The target is Cytochrome C from Helicobacter: MKYLWILGFVLGSMYLGAREITKKMQDMEYSINVMQKGFFYNDRAQIITGLKQFKQTYGEFKKYNIYDYLNSSQNMEENIVLNTLKRDEENIQALQDALQNNQILKAAEIHAGILHSCTVCHAITRGW

The starting binder is a nanobody, numbered sequentially along its chain: EVQLVESGGGLVQAGGSLRLSCVASGITISDDVMAWYRQPPGNERDWVATIVDDDVYYADSVKGRFTVSRDNAKNTLYLQMNSLEPEDTATYYCWDNDNKIWGQGTLVTVSS

Folding the sequences together gives this model.
């Protein structure tokens, strides 16, 4: 009985934590897709909406400890992940600035760079 | 019923000013991405401005002359239009991007 409760608590915490991270990733992917659709249809309000959503969902994602994504064999790659996260914050600000200045081609290029950054982190944490 | 209602349009001389209002009912717009569009007679609907929280994005043709604000207590979006030119003549529409709702529009005519 005691060990079944301890095991159930651990398993429940693991499932809940994995679902939380997956949800955050899905929310970010959704917001990136909202922005991309805006670029395809020349829809400024849609791009700006997707950027707002991405800022919010990325902010929630950032609250997780980096070691929630890395196992012990990946600790040597910590600097790459942290630098990628810092570059993404810079890219979010640069995207907002480009949109404020009506530099749509620059904004589209920065949007593509965010996709690249997601792929870098996924290649490290999940493999391909 | 959910709707956006624009008002404040009319006839104004070039160089003049107008303030448009967009009152929302049935929804709360305080956290929504809101926008102003305009449709000149016989032309496509053109983007004017978008507001996200306190940040506003303007089309080049209106930057420096138009100002968007909102009053969350009144559930209202505003467009202050200054230094109006005949090219600003259009029906102005309020757009809620989160709910995908257009207003009915208000006509602005700028005479030379």

All structures and effects on binding described here come from computer modelling, not from measurement.

## Trial 1: N97->D

In the binder's CDR3, N97 rests against target A45 and hydrogen bonds to target T49. What does N97->D do?

The replacement is predicted to be helpful, and this design becomes the template, the best so far and the base for further trials. D97 keeps the hydrogen bond and now packs against T49. A charged carboxylate may accept that bond from the threonine hydroxyl better than an amide does.

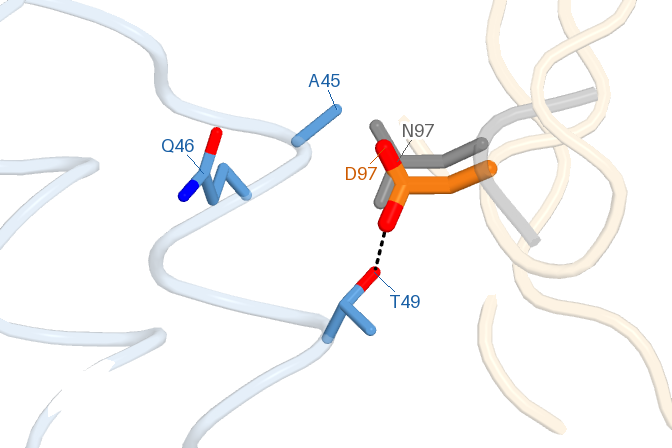
N97->D is shown near target A45, Q46 and T49, with the old side chain gray, the new one orange and target residues blue. Dashes in these pictures mark polar contacts in a single prediction; the description keeps to bonds found in a majority of the models.

## Trial 2: S30->E

Binder S30, in CDR1, has no steady contact with the target. Does S30->E make a difference?

It is predicted to be harmless but no improvement, so the template stays. E30 also finds no partner, which probably explains the result. Elsewhere, a hydrogen bond from binder Y37 to target D43 disappears at no apparent cost.

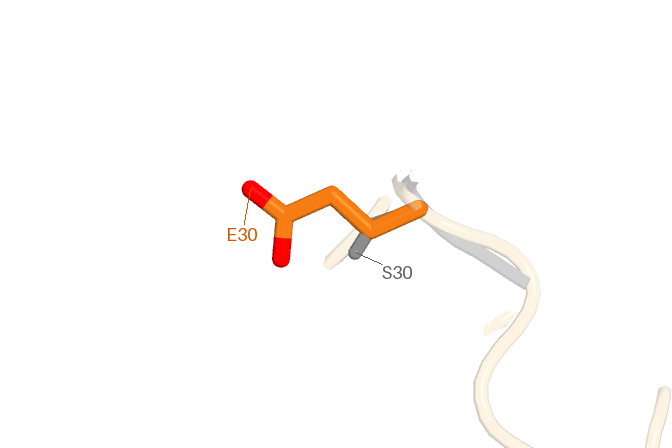
S30->E is shown, with no target residue close enough to draw.

## Trial 3: M34->I

M34, another CDR1 residue, makes no lasting contact with the target either. How does M34->I fare?

This design is expected to be a stronger binder and becomes the template. I34 still does not engage the target, and the bond from binder Y37 to target D43 is lost, so contacts do not explain the gain. This position usually points into a nanobody's core, where isoleucine might support the loop differently.

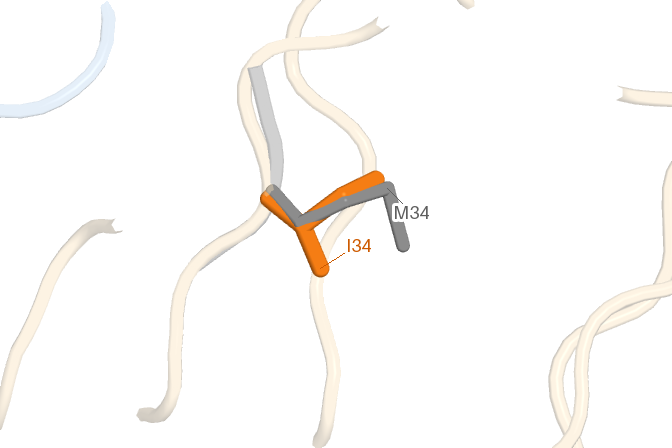
M34->I is shown, with no target residue within drawing range.

## Trial 4: D31->S and D55->N

Binder D31, in CDR1, makes a backbone hydrogen bond to target K52, while binder D55, in CDR2, hydrogen bonds to target Q96. What follows from D31->S with D55->N?

Together they are predicted to be harmful, and neither is kept. S31 preserves the backbone bond, but N55 only grazes target Q96 and Q100. The lost bond to Q96 is a plausible cause, though the pair also removes negative charge near target lysines, and neither replacement is tested alone.

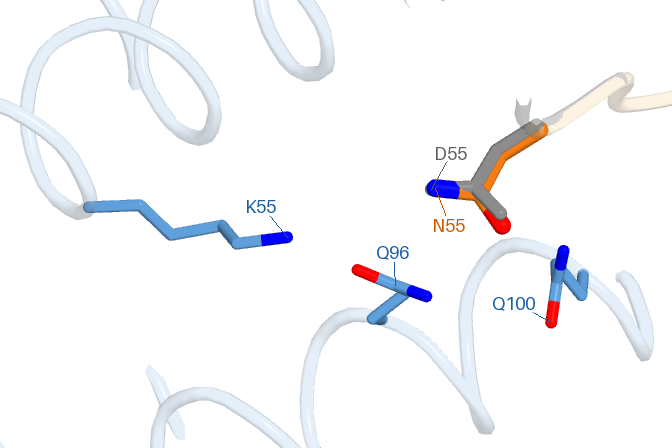
D55->N is shown with target K55, Q96 and Q100.

## Trial 5: V52->S and V56->T

In CDR2, binder V52 packs against target I48 and K52, and binder V56 just brushes target Q100. What happens with V52->S and V56->T?

The pair is predicted to be helpful, and both enter the template. S52 hardly reaches I48 and K52, while T56 makes a backbone hydrogen bond to Q100. Binder V33 gains packing against I48, and binder D53 and D55 form salt bridges with target K52 and K55, respectively. A smaller residue at binder position 52 may let its neighbours settle closer, but the credit cannot be divided between the replacements.

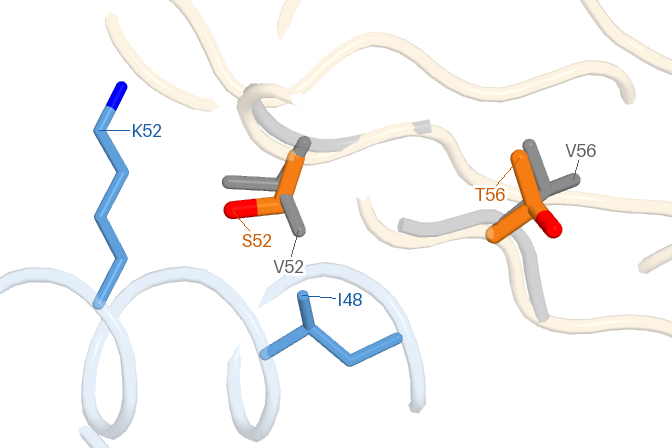
V52->S and V56->T are shown with target I48 and K52.

## Trial 6: T28->I

Binder T28 lies in CDR1 with no steady partner on the target. What is the effect of T28->I?

Predicted binding is about the same, and the template keeps T28. I28 does not engage the target either, so its extra hydrophobic surface presumably has nothing there to cover.

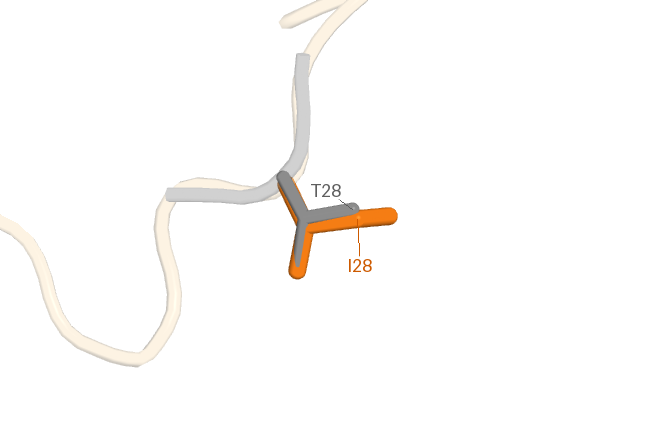
T28->I is shown, with no target residue near enough to include.

## Trial 7: T28->I, S30->E and S52->A

Binder T28 and S30 lack steady target contacts, and binder S52 lightly touches target I48 and K52. How do T28->I, S30->E and S52->A perform together?

The combination is predicted to be harmless, without a gain, and is not carried forward. I28 and E30 remain unengaged, and A52 skims the same residues as serine did. This suggests that the serine hydroxyl contributes little.

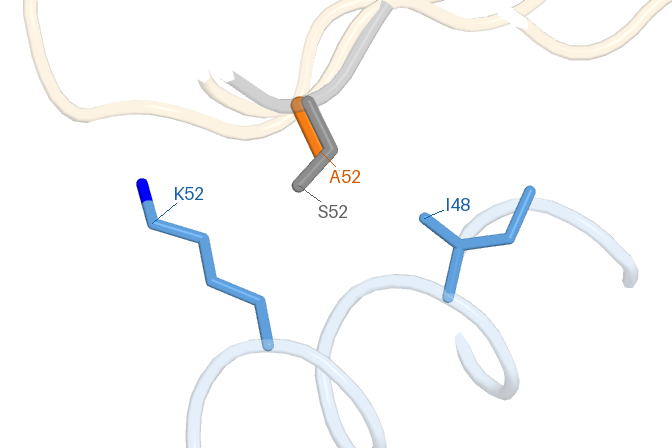
S52->A is shown beside target I48 and K52.

## Trial 8: Y57->I

Binder Y57, in CDR2, lies against target I48, Q96, L99 and Q100. What does Y57->I do to the complex?

The design is expected to be a much weaker binder, and Y57 stays. The modelling yields no reliable bound arrangement, so new contacts cannot be described. Isoleucine is hydrophobic, but it is probably too short and the wrong shape to span the patch that the flat ring covers.

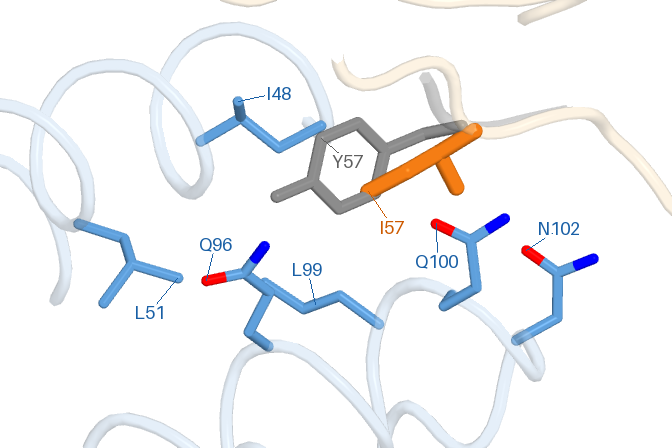
Y57->I is shown with target I48, L51, Q96, L99, Q100 and N102.

## Trial 9: S30->E

In the current template, binder S30 still has no steady hold on the target. What does S30->E do in this setting?

Once again it is predicted to be harmless and brings no benefit, so S30 remains. E30 makes no lasting contact, consistent with a position outside the interface.

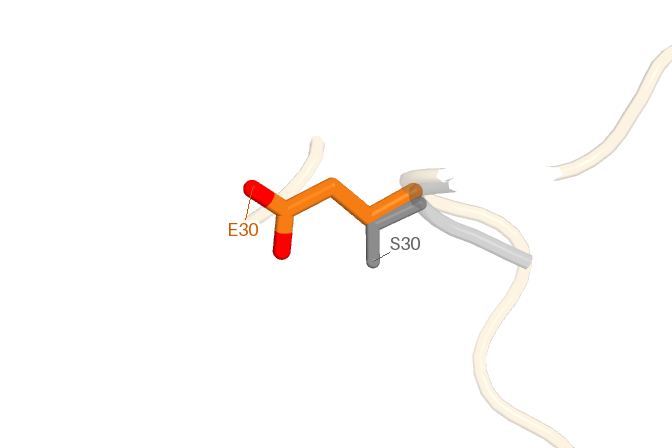
S30->E is shown in this template, with no target residue close enough to appear.

## Trial 10: Y57->T

The ring of binder Y57 covers target I48, Q96, L99 and Q100. How does the small, polar replacement Y57->T fare?

It is predicted to be very harmful and is discarded. T57 packs only against Q100, and the salt bridge from binder D55 to target K55 is lost. As with isoleucine, the likely problem is reach: threonine leaves the hydrophobic I48 and L99 without their partner.

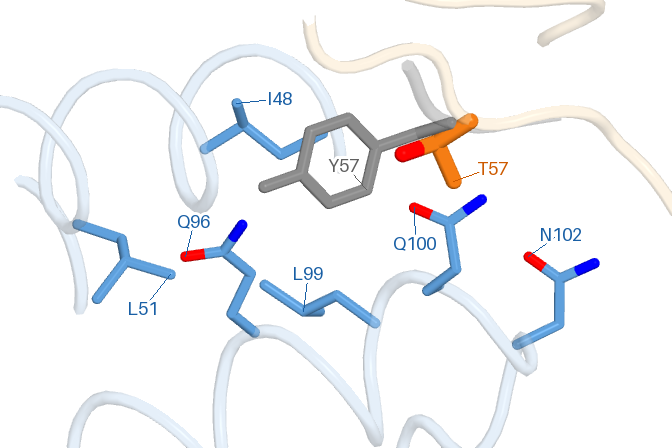
Y57->T is shown among target I48, L51, Q96, L99, Q100 and N102.

## Trial 11: D32->P and Y57->W

Binder D32, in CDR1, only grazes target K52, whereas Y57 packs against target I48, Q96, L99 and Q100. What comes of D32->P with Y57->W?

A weaker binder is expected, so the template is unchanged. W57 covers the same residues, P32 still grazes K52, and binder Y37 gains a hydrogen bond to target D43 and packing against target A45. These contacts do not explain the decline. Proline could strain CDR1, or the larger ring could fit less well.

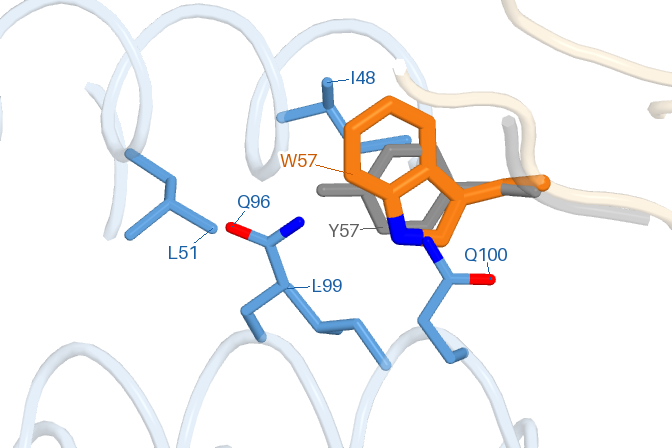
Y57->W is shown with target I48, L51, Q96, L99 and Q100.

## Trial 12: V33->E

Binder V33, in CDR1, sits against target I48 and T49, near the positively charged target K52. What is the result of V33->E?

This replacement is predicted to be very harmful, and V33 is retained. E33 still touches I48 and T49, and even adds packing and a salt bridge with K52. The likely explanation is that stripping water from a carboxylate beside hydrophobic I48 costs more than the salt bridge returns.

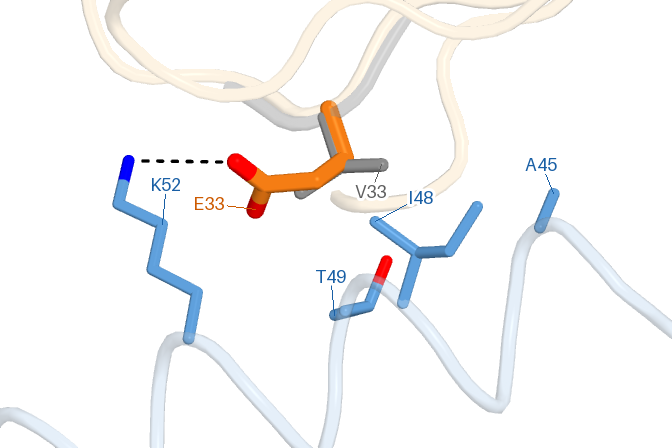
V33->E is shown with target A45, I48, T49 and K52.

## Trial 13: D97->A

Binder D97 packs against target A45 and hydrogen bonds to target T49, but also lies near the like charge of target D43. How does D97->A change the balance?

The alanine variant is expected to be a weaker binder, so D97 stays. A97 keeps only the contact with A45. The bond to T49, which both asparagine and aspartate supply, seems to be worth more than relief from repulsion by D43.

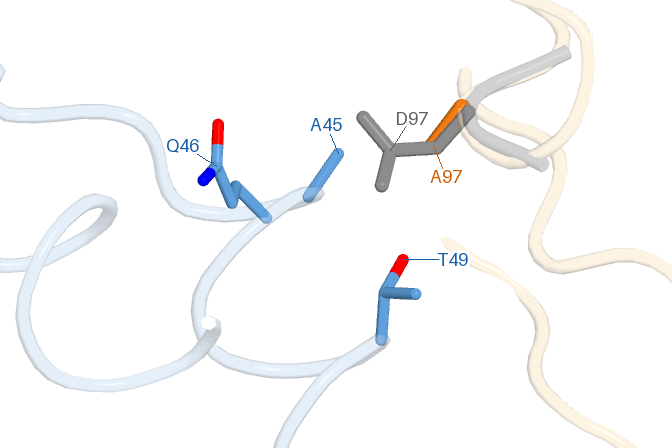
D97->A is shown near target A45, Q46 and T49.

## Trial 14: I29->V, T50->I and S52->A

Binder I29, in CDR1, has no steady target contact. In CDR2, T50 packs against target I48, and S52 brushes target I48 and K52. What do I29->V, T50->I and S52->A do together?

They are predicted to be helpful, and all three join the template. I50 packs against target R44 and A45 as well as I48, although binder V33 loses its contact with I48. V29 stays unengaged, and A52 only skims I48. Broader nonpolar packing by I50 is a plausible source of the gain, but no trial isolates it.

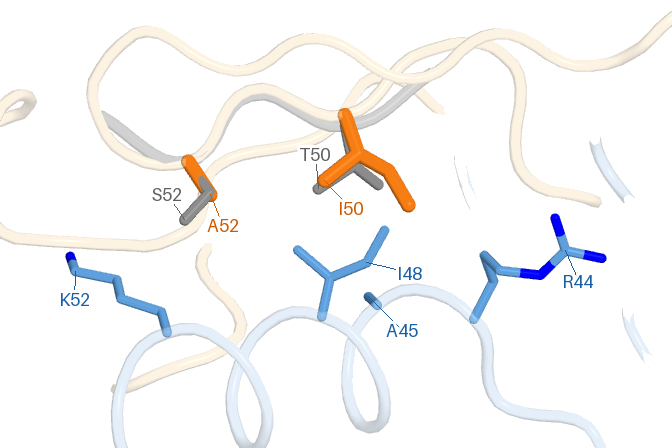
T50->I and S52->A are shown with target R44, A45, I48 and K52.

## Trial 15: D32->A, I50->E and Y57->W

Binder D32 lightly touches target K52, I50 rests on target R44, A45 and I48, and Y57 lies against target I48, L99 and Q100. How does a design with D32->A, I50->E and Y57->W compare?

It is expected to be a much weaker binder, and none of these replacements is kept. A32 still grazes K52, and W57 adds contact with target Q96. E50 touches A45 and I48 but loses R44, despite their opposite charges. A carboxylate against this nonpolar surface may be costly, as suspected for E33, though the other replacements could share the blame.

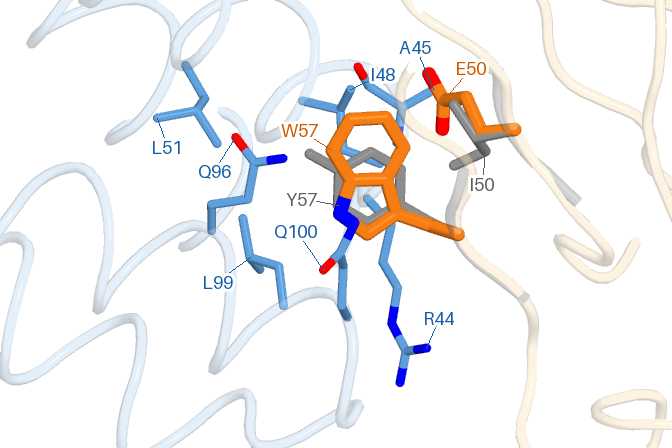
Y57->W and I50->E are shown with target R44, A45, I48, L51, Q96, L99 and Q100.

## Trial 16: Y58->F

Binder Y58, in CDR2, makes a backbone hydrogen bond to target N102. What happens when Y58->F removes its hydroxyl?

The replacement is predicted to be harmless, with no advantage, and the template keeps Y58. F58 makes the same backbone bond, which presumably has no need of the hydroxyl.

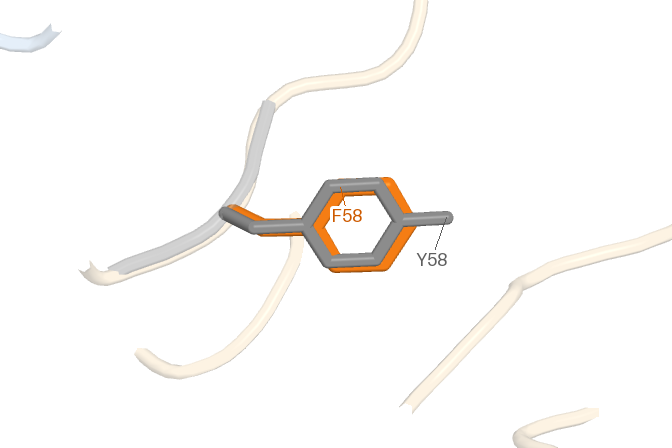
Y58->F is shown, with no target residue close enough to draw.

## The resulting design and what the target favors

The best design is the template from trial 14: EVQLVESGGGLVQAGGSLRLSCVASGITVSDDVIAWYRQPPGNERDWVAIIADDDTYYADSVKGRFTVSRDNAKNTLYLQMNSLEPEDTATYYCWDDDNKIWGQGTLVTVSS

Relative to the start, it carries I29->V, M34->I, T50->I, V52->A, V56->T and N97->D. It is expected to be a much stronger binder, and its interface is modelled with confidence.

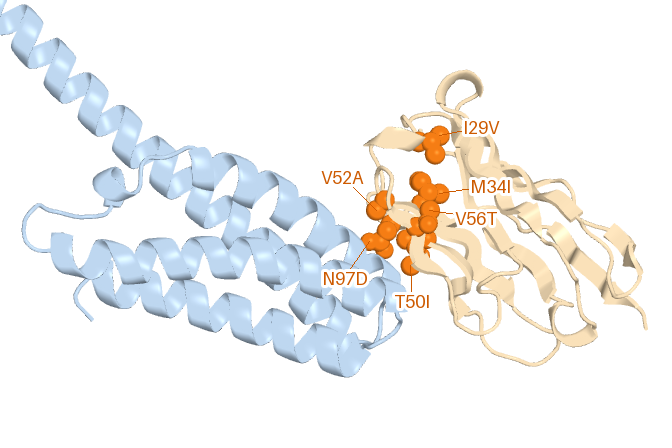
The whole final complex is shown with the target pale blue, the binder pale orange and side chains that differ from the start as orange spheres.

The predictions favor nonpolar cover around target I48. Tyrosine at binder position 57 spans target I48, L99 and Q100, isoleucine at 50 lies against target R44, A45 and I48, and valine at 33 meets target T49. Binder position 52 accommodates a small serine or alanine, and isoleucine is preferred to methionine at 34, away from the interface.

Around this centre, the predictions favor polar partners. Aspartate at binder position 97 bonds to target T49, binder D53 pairs with target K52, and binder D55 engages target K55 and Q96. Backbone hydrogen bonds link binder positions 31, 56 and 58 to target K52, Q100 and N102, respectively. Binder W47, D60, K63 and K100 also contact the target but remain untested.

The clearest things to avoid are isoleucine or threonine at binder position 57, glutamate at 33 and alanine at 97. Glutamate at 50, tryptophan at 57, asparagine at 55, serine at 31, and proline or alanine at 32 are also suspect, though they appear only in combinations predicted to be harmful. The replacements tried at 28, 30 and 58 make little predicted difference.